The surface that this minibinder covers on Protein Churchill has two parts: a loop running into a short leucine-bearing helix, and a set of strands where aromatic and other hydrophobic side chains lie among charged ones.

Target sequence: MCVDCVKEEFPCRDTMCLEDGSYLLNFSRCARCQELGNLSIEDKYCSEDESGLELITYQHVCPNCGHIIASHEYSFTVEDGYMLYTMSCALCGEAEDQRSVLPYDDRQRSFF

Starting binder, 66 residues: SMAERRKQAKKALKENRKAFSKRRNEVVSQAIKEGYSEEEVRAIASSLVKQHEKESDDIVYYYLYQ

Computed backbone of the complex, before any changes:
Amino acid sequence: MCVDCVKEEFPCRDTMCLEDGSYLLNFSRCARCQELGNLSIEDKYCSEDESGLELITYQHVCPNCGHIIASHEYSFTVEDGYMLYTMSCALCGEAEDQRSVLPYDDRQRSFF
Amino acid sequence: SMAERRKQAKKALKENRKAFSKRRNEVVSQAIKEGYSEEEVRAIASSLVKQHEKESDDIVYYYLYQ
């Protein structure tokens, strides 16, 4: 992780868990080559375990000089009763979004 | 089956969030280029999150509440 490339390490993003993370407000510049601009995604790895938890990891990389800016981790699962997303990235931030996906009758919700 | 519907919901939610991530990045990038302040960019992003949350609820309803 490039500390000098970001304005804040691991900014809080509340529930904003993004596979393709939003870094434009937090990216300062590449500390190696001083370039500003869109970063590339390298070494992307996608896996799923037996419980159905998906994990996606990749590196944010300066396309001009190859400097590694930050690692991005993103996970997603849908189980009986809940949906859980997580994100952890020094550049894009940290977030968690957990919501129930077990329905109750929408008519009951409207009834109130 | 309920297992099949959960699998379909998982796939749809995954694809919807991936599309949302791309759209948010495009909208935020364009707003920065147009000279919006950081506060304005955060407000634009917040409205997109609210819309995405509604879309996610619609997906859950479509697959799991039928």
């Amino acid at each position: 992780m490039c500390v000098d490339c970001v304005k804040e390490e691991f900014p809080c993003r509340d529930t904003m868990c993004l596979e393709d993370g939003s870094y434009l407000l937090n990216f300062s510049r590449c500390a190696r080559c001083q370039e500003l601009g869109n970063l590339s995604i390298e070494d992307k790895y996608c896996s799923e375990d037996e419980s159905g938890l998906e994990l996606i990891t990749y590196q944010h990389v300066c396309p001009n000089c190859g400097h590694i800016i930050a690692s991005h981790e993103y996970s997603f699962t849908v189980e009986d009763g809940y949906m859980l997303y997580t994100m952890s990235c020094a550049l894009c931030g940290e977030a968690e979004d957990q919501r129930s996906v077990l329905p109750y009758d929408d008519r009951q919700r409207s009834f109130f | 089956s309920m297992a099949e519907r959960r699998k379909q919901a998982k796939k749809a939610l995954k694809e919807n969030r991936k599309a949302f991530s791309k759209r948010r990045n495009e909208v935020v990038s364009q707003a920065i280029k147009e000279g919006y302040s950081e506060e304005e960019v955060r407000a634009i992003a917040s409205s997109l999150v609210k819309q995405h949350e509604k879309e996610s609820d619609d997906i859950v309803y479509y697959y799991l509440y039928q």

At the start, the binder's first helix laid K10, L13, K14 and R17 across target V78, M83, F76 and Y85, respectively. Binder I32 and E38 met the target helix around L25, while binder V60 and Y65 rested on target V101 and P103. All structures and effects on binding here are computational predictions, not measurements.

## Variant 1: R24H and V49F

Binder R24, in helix 1, lay against target L18, while V49, in helix 2, had no steady contact. The predicted verdict was greatly improved binding, and both edits were carried forward. H24 kept target L18, added Y23 and hydrogen-bonded to R13, and F49 covered target T15 and M16. The pose shifted, bringing helix 1 onto target E19 and G21. Fuller coverage of this loop probably helped, though the edits' shares were not separated.

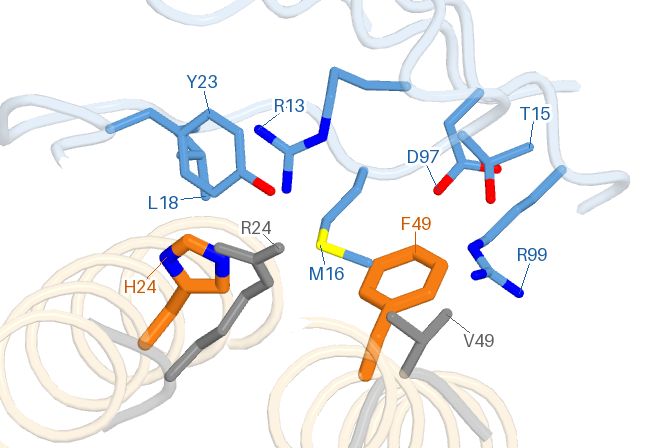
R24H and V49F near target R13, T15, M16, L18 and Y23, with old side chains gray, new ones orange and target residues blue. Throughout, dashed lines are the polar contacts of just the one model drawn; the discussion ignores those that don't recur across predictions.

## Variant 2: F49D

This edit replaced the ring covering target T15 and M16. The F49D form was predicted to perform far worse than the best design so far. Aspartate only grazed target T15, and binder H24 lost target R13 and Y23. A short, charged side chain presumably cannot replace a broad nonpolar face against methionine.

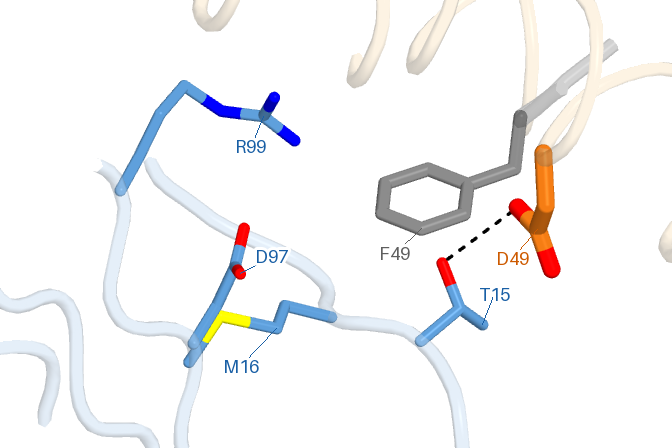
F49D beside target T15 and M16.

## Variant 3: E38S and F49V

In helix 2, E38 rested on target L25, and F49 on target T15 and M16. The pair came out as a large computed regression. S38 hardly reached target L25, and V49 kept only target M16. Valine may be too small to span the patch, although the serine could also have contributed.

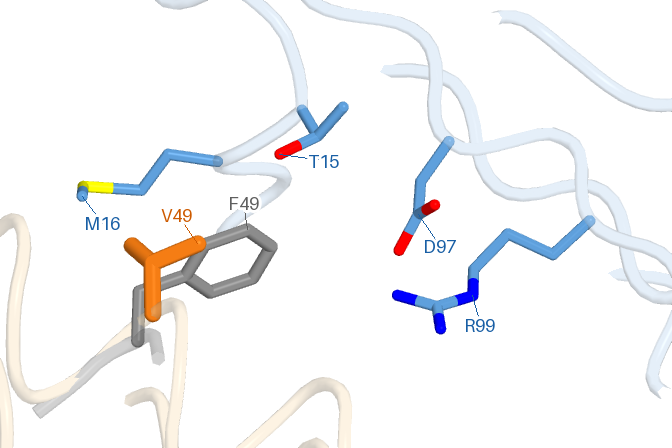
F49V beside target T15 and M16.

## Variant 4: R17L and F49T

Binder R17, in helix 1, touched target Y85, hydrogen-bonded to the C17 backbone and formed a salt bridge with D97, despite lying near R99. Binder F49 covered target T15 and M16. The edits appeared highly detrimental to predicted binding. L17 lay against target L18 and Y85 without the polar links, and T49 only brushed the loop. Either loss could explain the drop.

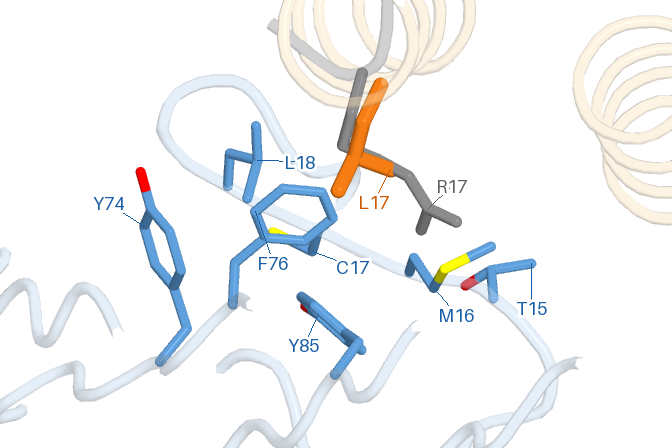
R17L among target C17, L18 and Y85.

## Variant 5: R6N and V28Y

Both helix 1 residues made glancing contacts, R6 with target D80 and L102, and V28 with target Y23 and L25. Scoring placed the variant far below the best design so far. Y28 settled onto both its neighbours, but N6 had no lasting contact, and binder R17 lost its bond to target C17. The extra packing apparently could not offset the losses.

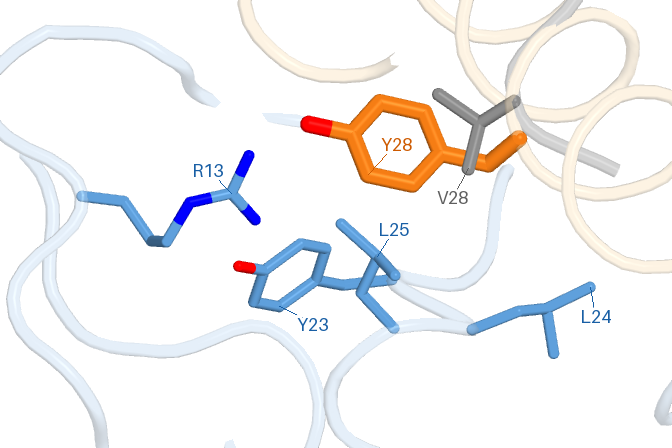
V28Y beside target Y23, L24 and L25.

## Variant 6: R6E

Here binder R6, at the fringe of target D80 and L102, changed alone. The computed verdict was sharply reduced binding. E6 made no steady contact, and binder H24 lost its bond to target R13. Positive charge near target D80 may help even without close contact, which would also fit the variant containing R6N.

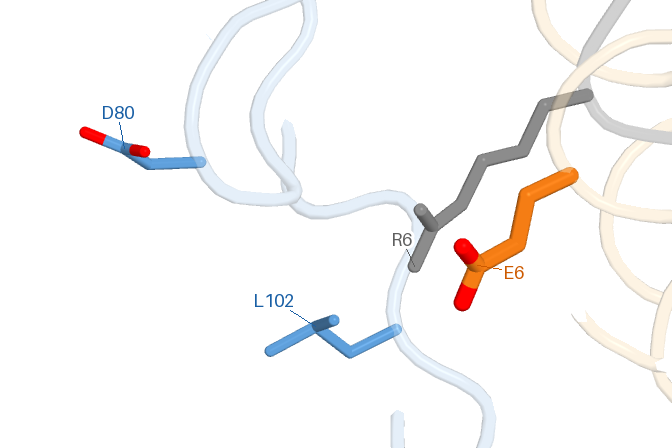
R6E near target D80 and L102.

## Variant 7: S21A and L64I

S21, in helix 1, hydrogen-bonded to the target E19 backbone, and L64, in helix 2, leaned on target V101. In the model, this form performed much worse than the best design so far. A21 touched target L18 but lacked the bonding hydroxyl, while I64 merely skimmed target V101 to P103. Both changes plausibly loosened the fit.

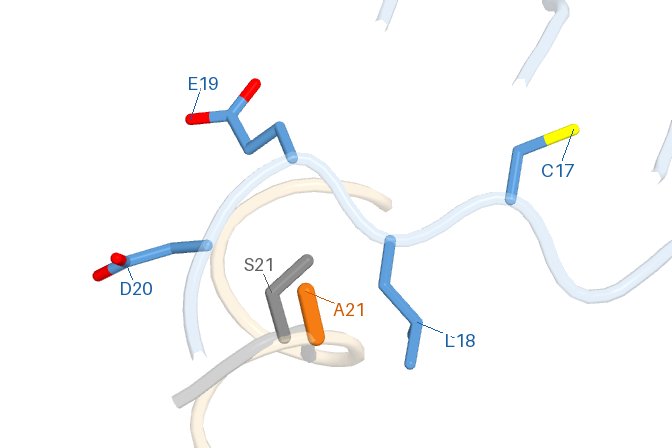
S21A beside target L18 and E19.

## Variant 8: K14P and L64I

K14, in helix 1, lay on target F76 and paired with target E54, while binder L64 touched target V101. The result was a steep predicted regression. P14 contacted target F76 and M83 without the salt bridge, and I64 again made only light contact. Proline may also have distorted the helix, though its effect was not isolated.

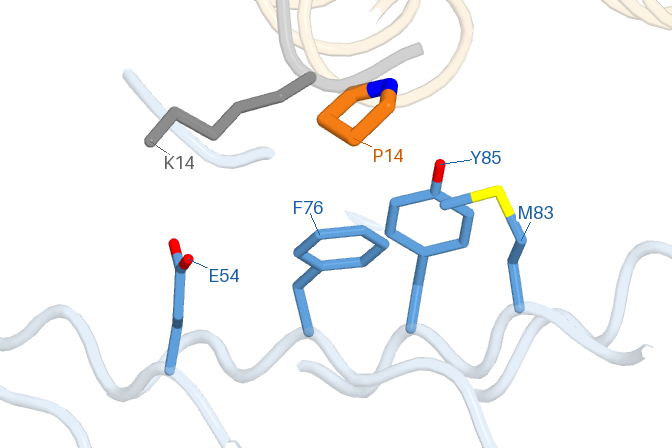
K14P among target E54, F76 and M83.

## Variant 9: R42M and D57A

In helix 2, R42 rested on target L25, and D57 formed a salt bridge with target R99. The pair appeared very harmful to modelled binding. M42 contacted target Y23 and L25, but A57 lost its partner, and binder R17 lost its bridge to target D97. Disruption of that charge network is one possible cause.

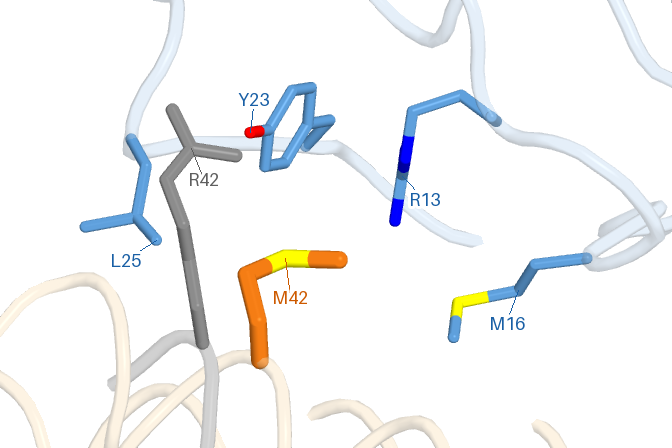
R42M near target Y23 and L25.

## Variant 10: E38A

This edit shortened a binder side chain lying against target L25. Scoring placed it about level with the best design so far, and it was not kept. A38 scarcely reached target L25, and binder R42 lost that contact too. These contacts seem dispensable, which hints that F49V was the costlier edit in variant 3.

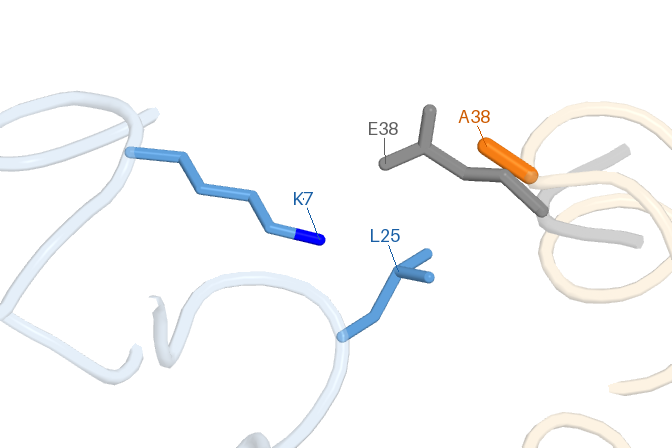
E38A near target K7 and L25.

## Variant 11: A9Q

A9, in helix 1, had no consistent contact with the target. The predicted verdict was improved binding, and Q9 was carried forward. The longer side chain just reached target V101, while binder F20 lost contact with target M16. These small changes do not clearly explain the gain.

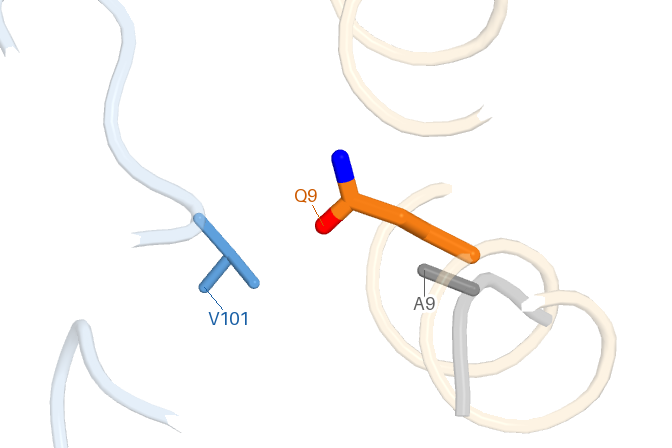
A9Q beside target V101.

## Variant 12: R17S and L64K

Binder R17 now bonded to the target backbone at T15 and C17, besides contacting Y85 and D97, and binder L64 sat on target P103. This form was predicted to perform far worse than the best design so far. S17 kept target Y85 and bonded to Y74, while K64 only grazed target P103 and Q108. Serine probably lacked the reach for arginine's network, though looser packing at position 64 may also have mattered.

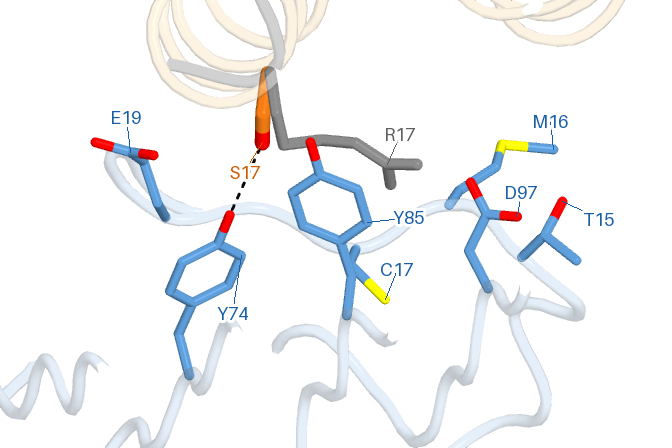
R17S among target T15, C17, Y74, Y85 and D97.

## Variant 13: R17I and F49R

Binder R17 linked the target loop to Y85 and D97, and binder F49 covered target T15 and M16. The edits registered as a major computed regression. I17 lay on target Y74 and Y85 with no polar bonds, whereas R49 kept both loop neighbours and bonded to target T15. Losing the arginine network, placing charge against methionine, or both could be responsible.

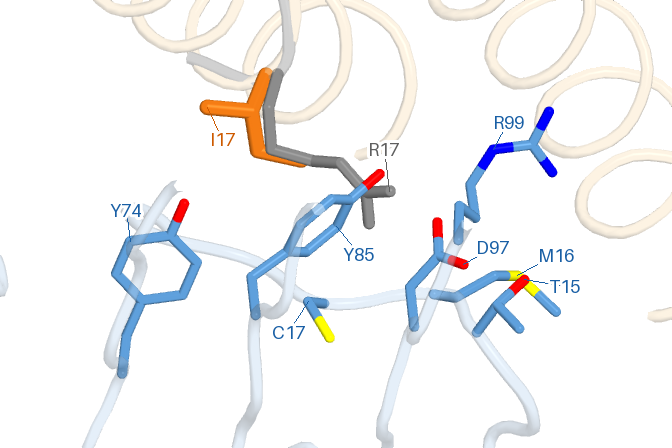
R17I among target Y74, Y85 and D97.

## Variant 14: R17E and I32L

These helix 1 edits reversed the charge facing target D97 and reshaped the side chain on target L24 and L25. They appeared severely detrimental to predicted binding. The binder could not be placed reliably, so no new contacts can be described. Repulsion from target D97 is a reasonable guess only.

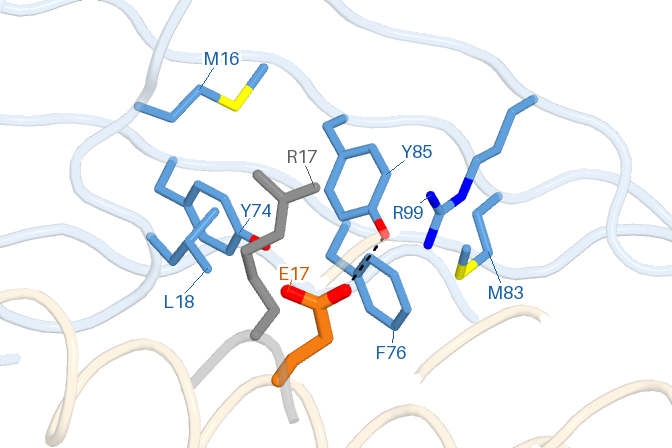
R17E with target Y74, Y85 and R99.

## Variant 15: V28Y and A45D

Binder V28 now rested on target Y23, and A45, in helix 2, brushed target M16. Scoring put the pair far below the best design so far. Y28 bonded to the target backbone at L24 and L25, and D45 paired with target R13, but binder R17 lost its bridge to target D97. Both variants containing Y28 disturbed R17, so the bulky ring may have displaced helix 1.

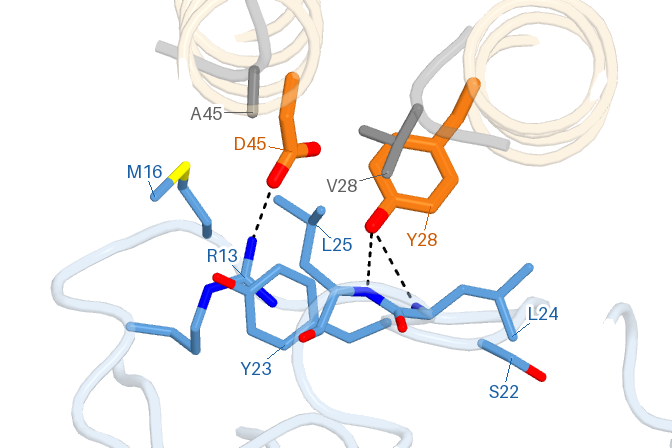
V28Y and A45D near target R13, M16, Y23, L24 and L25.

## Variant 16: N25D and Y65L

N25, in helix 1, bonded to the target D20 backbone and lay against G21, while Y65, in the binder's tail, skimmed target P103. The computed verdict was greatly reduced binding. No trustworthy pose emerged. Aspartate's side chain cannot donate asparagine's hydrogen bond and might be repelled by this acidic loop, but Y65L cannot be excluded.

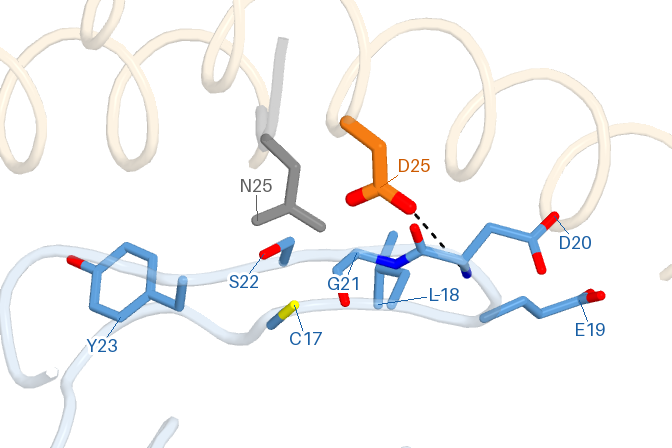
N25D with target E19, D20 and G21.

## Variant 17: V41T and S56M

In helix 2, V41 touched target L25, and S56 had no stable partner. This form was predicted to perform better than the best design so far, and both edits were kept. T41 retained target L25, M56 reached target M83, Y85 and R99, and binder L64 gained target L102. Flexible methionine may have filled unused space over the strands, though neither edit was tested alone.

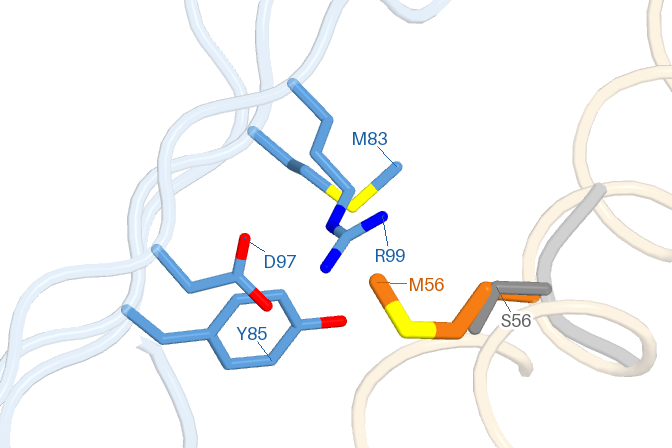
S56M near target M83, Y85 and R99.

## Variant 18: S29N and D57K

S29, in helix 1, lightly touched target L24 and N38, and binder D57 by now had no steady contact. The result was a large predicted regression. N29 settled on target L24, K57 found no partner, and binder F20 lost target L18. The contacts leave the cause unclear, although both variants that removed D57 fared badly, perhaps because negative charge suits the surroundings of target R99.

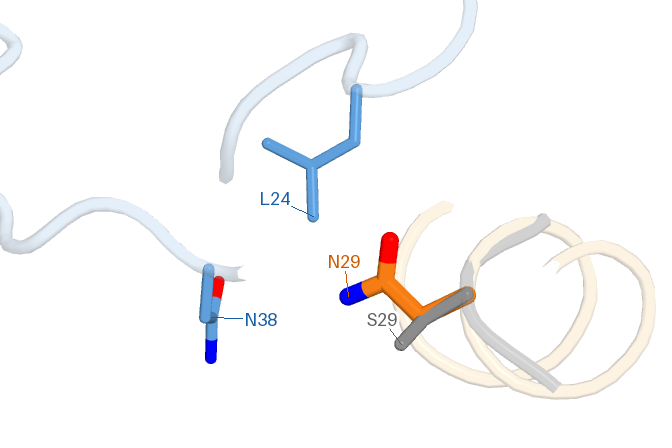
S29N near target L24 and N38.

## Variant 19: K14R and K18D

In helix 1, K14 engaged target E54 and F76, and K18 lay against target E19. The edits appeared strongly detrimental to modelled binding. R14 preserved lysine's contacts, including the salt bridge, whereas D18 put a negative charge beside target E19. That repulsion is a plausible cause, but it was not isolated.

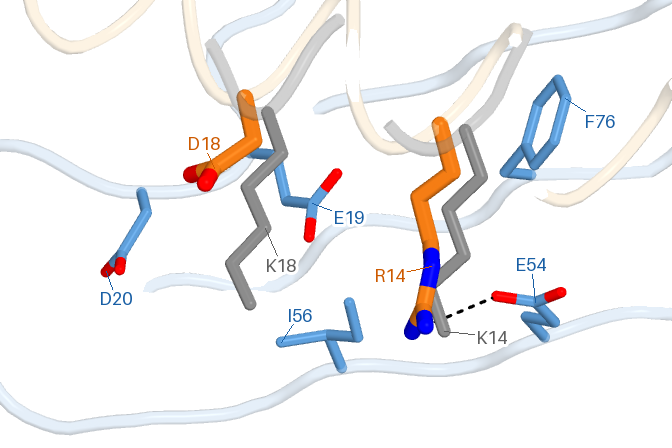
K14R and K18D near target E19, E54 and F76.

## The resulting design and its interface

The best design overall was variant 17, carrying A9Q, R24H, V41T, V49F and S56M. It was predicted to bind far better than the start, with a confidently modelled interface.

Final sequence: SMAERRKQQKKALKENRKAFSKRHNEVVSQAIKEGYSEEETRAIASSLFKQHEKEMDDIVYYYLYQ

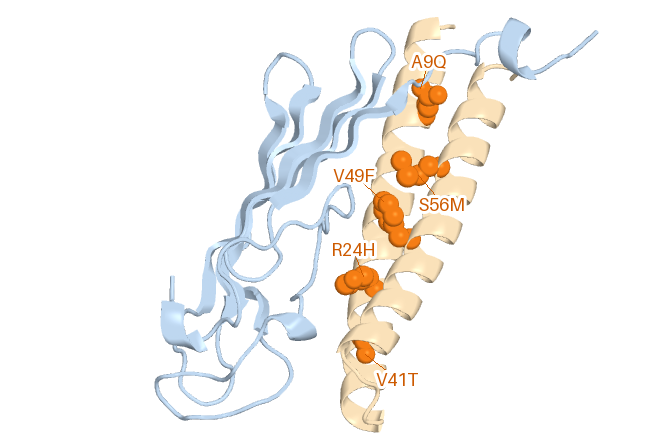
The whole final complex, with the target pale blue, the binder pale orange and side chains that differ from the start as orange spheres.

Along binder helix 1, the predictions favor side chains that combine packing with polar bonds. K10 and K14 lie across target F76 and pair with E54. R17 reaches the target's loop backbone, Y85 and D97 at once, and every variant replacing it fell far behind, though always alongside a second edit. S21 and N25 bond to the backbone of the target's acidic loop, while H24 fits against target L18 and Y23 and bonds to R13.

Elsewhere they favor nonpolar coverage. The best-supported choice is a large hydrophobic ring at binder position 49, over target T15 and M16. The final model also places binder L13 and M56 on target M83, I32 on target L24 and L25, and V60 and L64 along target V101 to P103. Binder position 38 tolerated alanine.

The predictions argue against acidic residues at binder positions 6 and 49 and, less directly, at 17, 18 and 25. Paired edits also suggest avoiding proline within helix 1, tyrosine at 28 and the removal of D57. Above all, they favor adding contacts at unused positions while preserving the existing hydrogen bonds and salt bridges.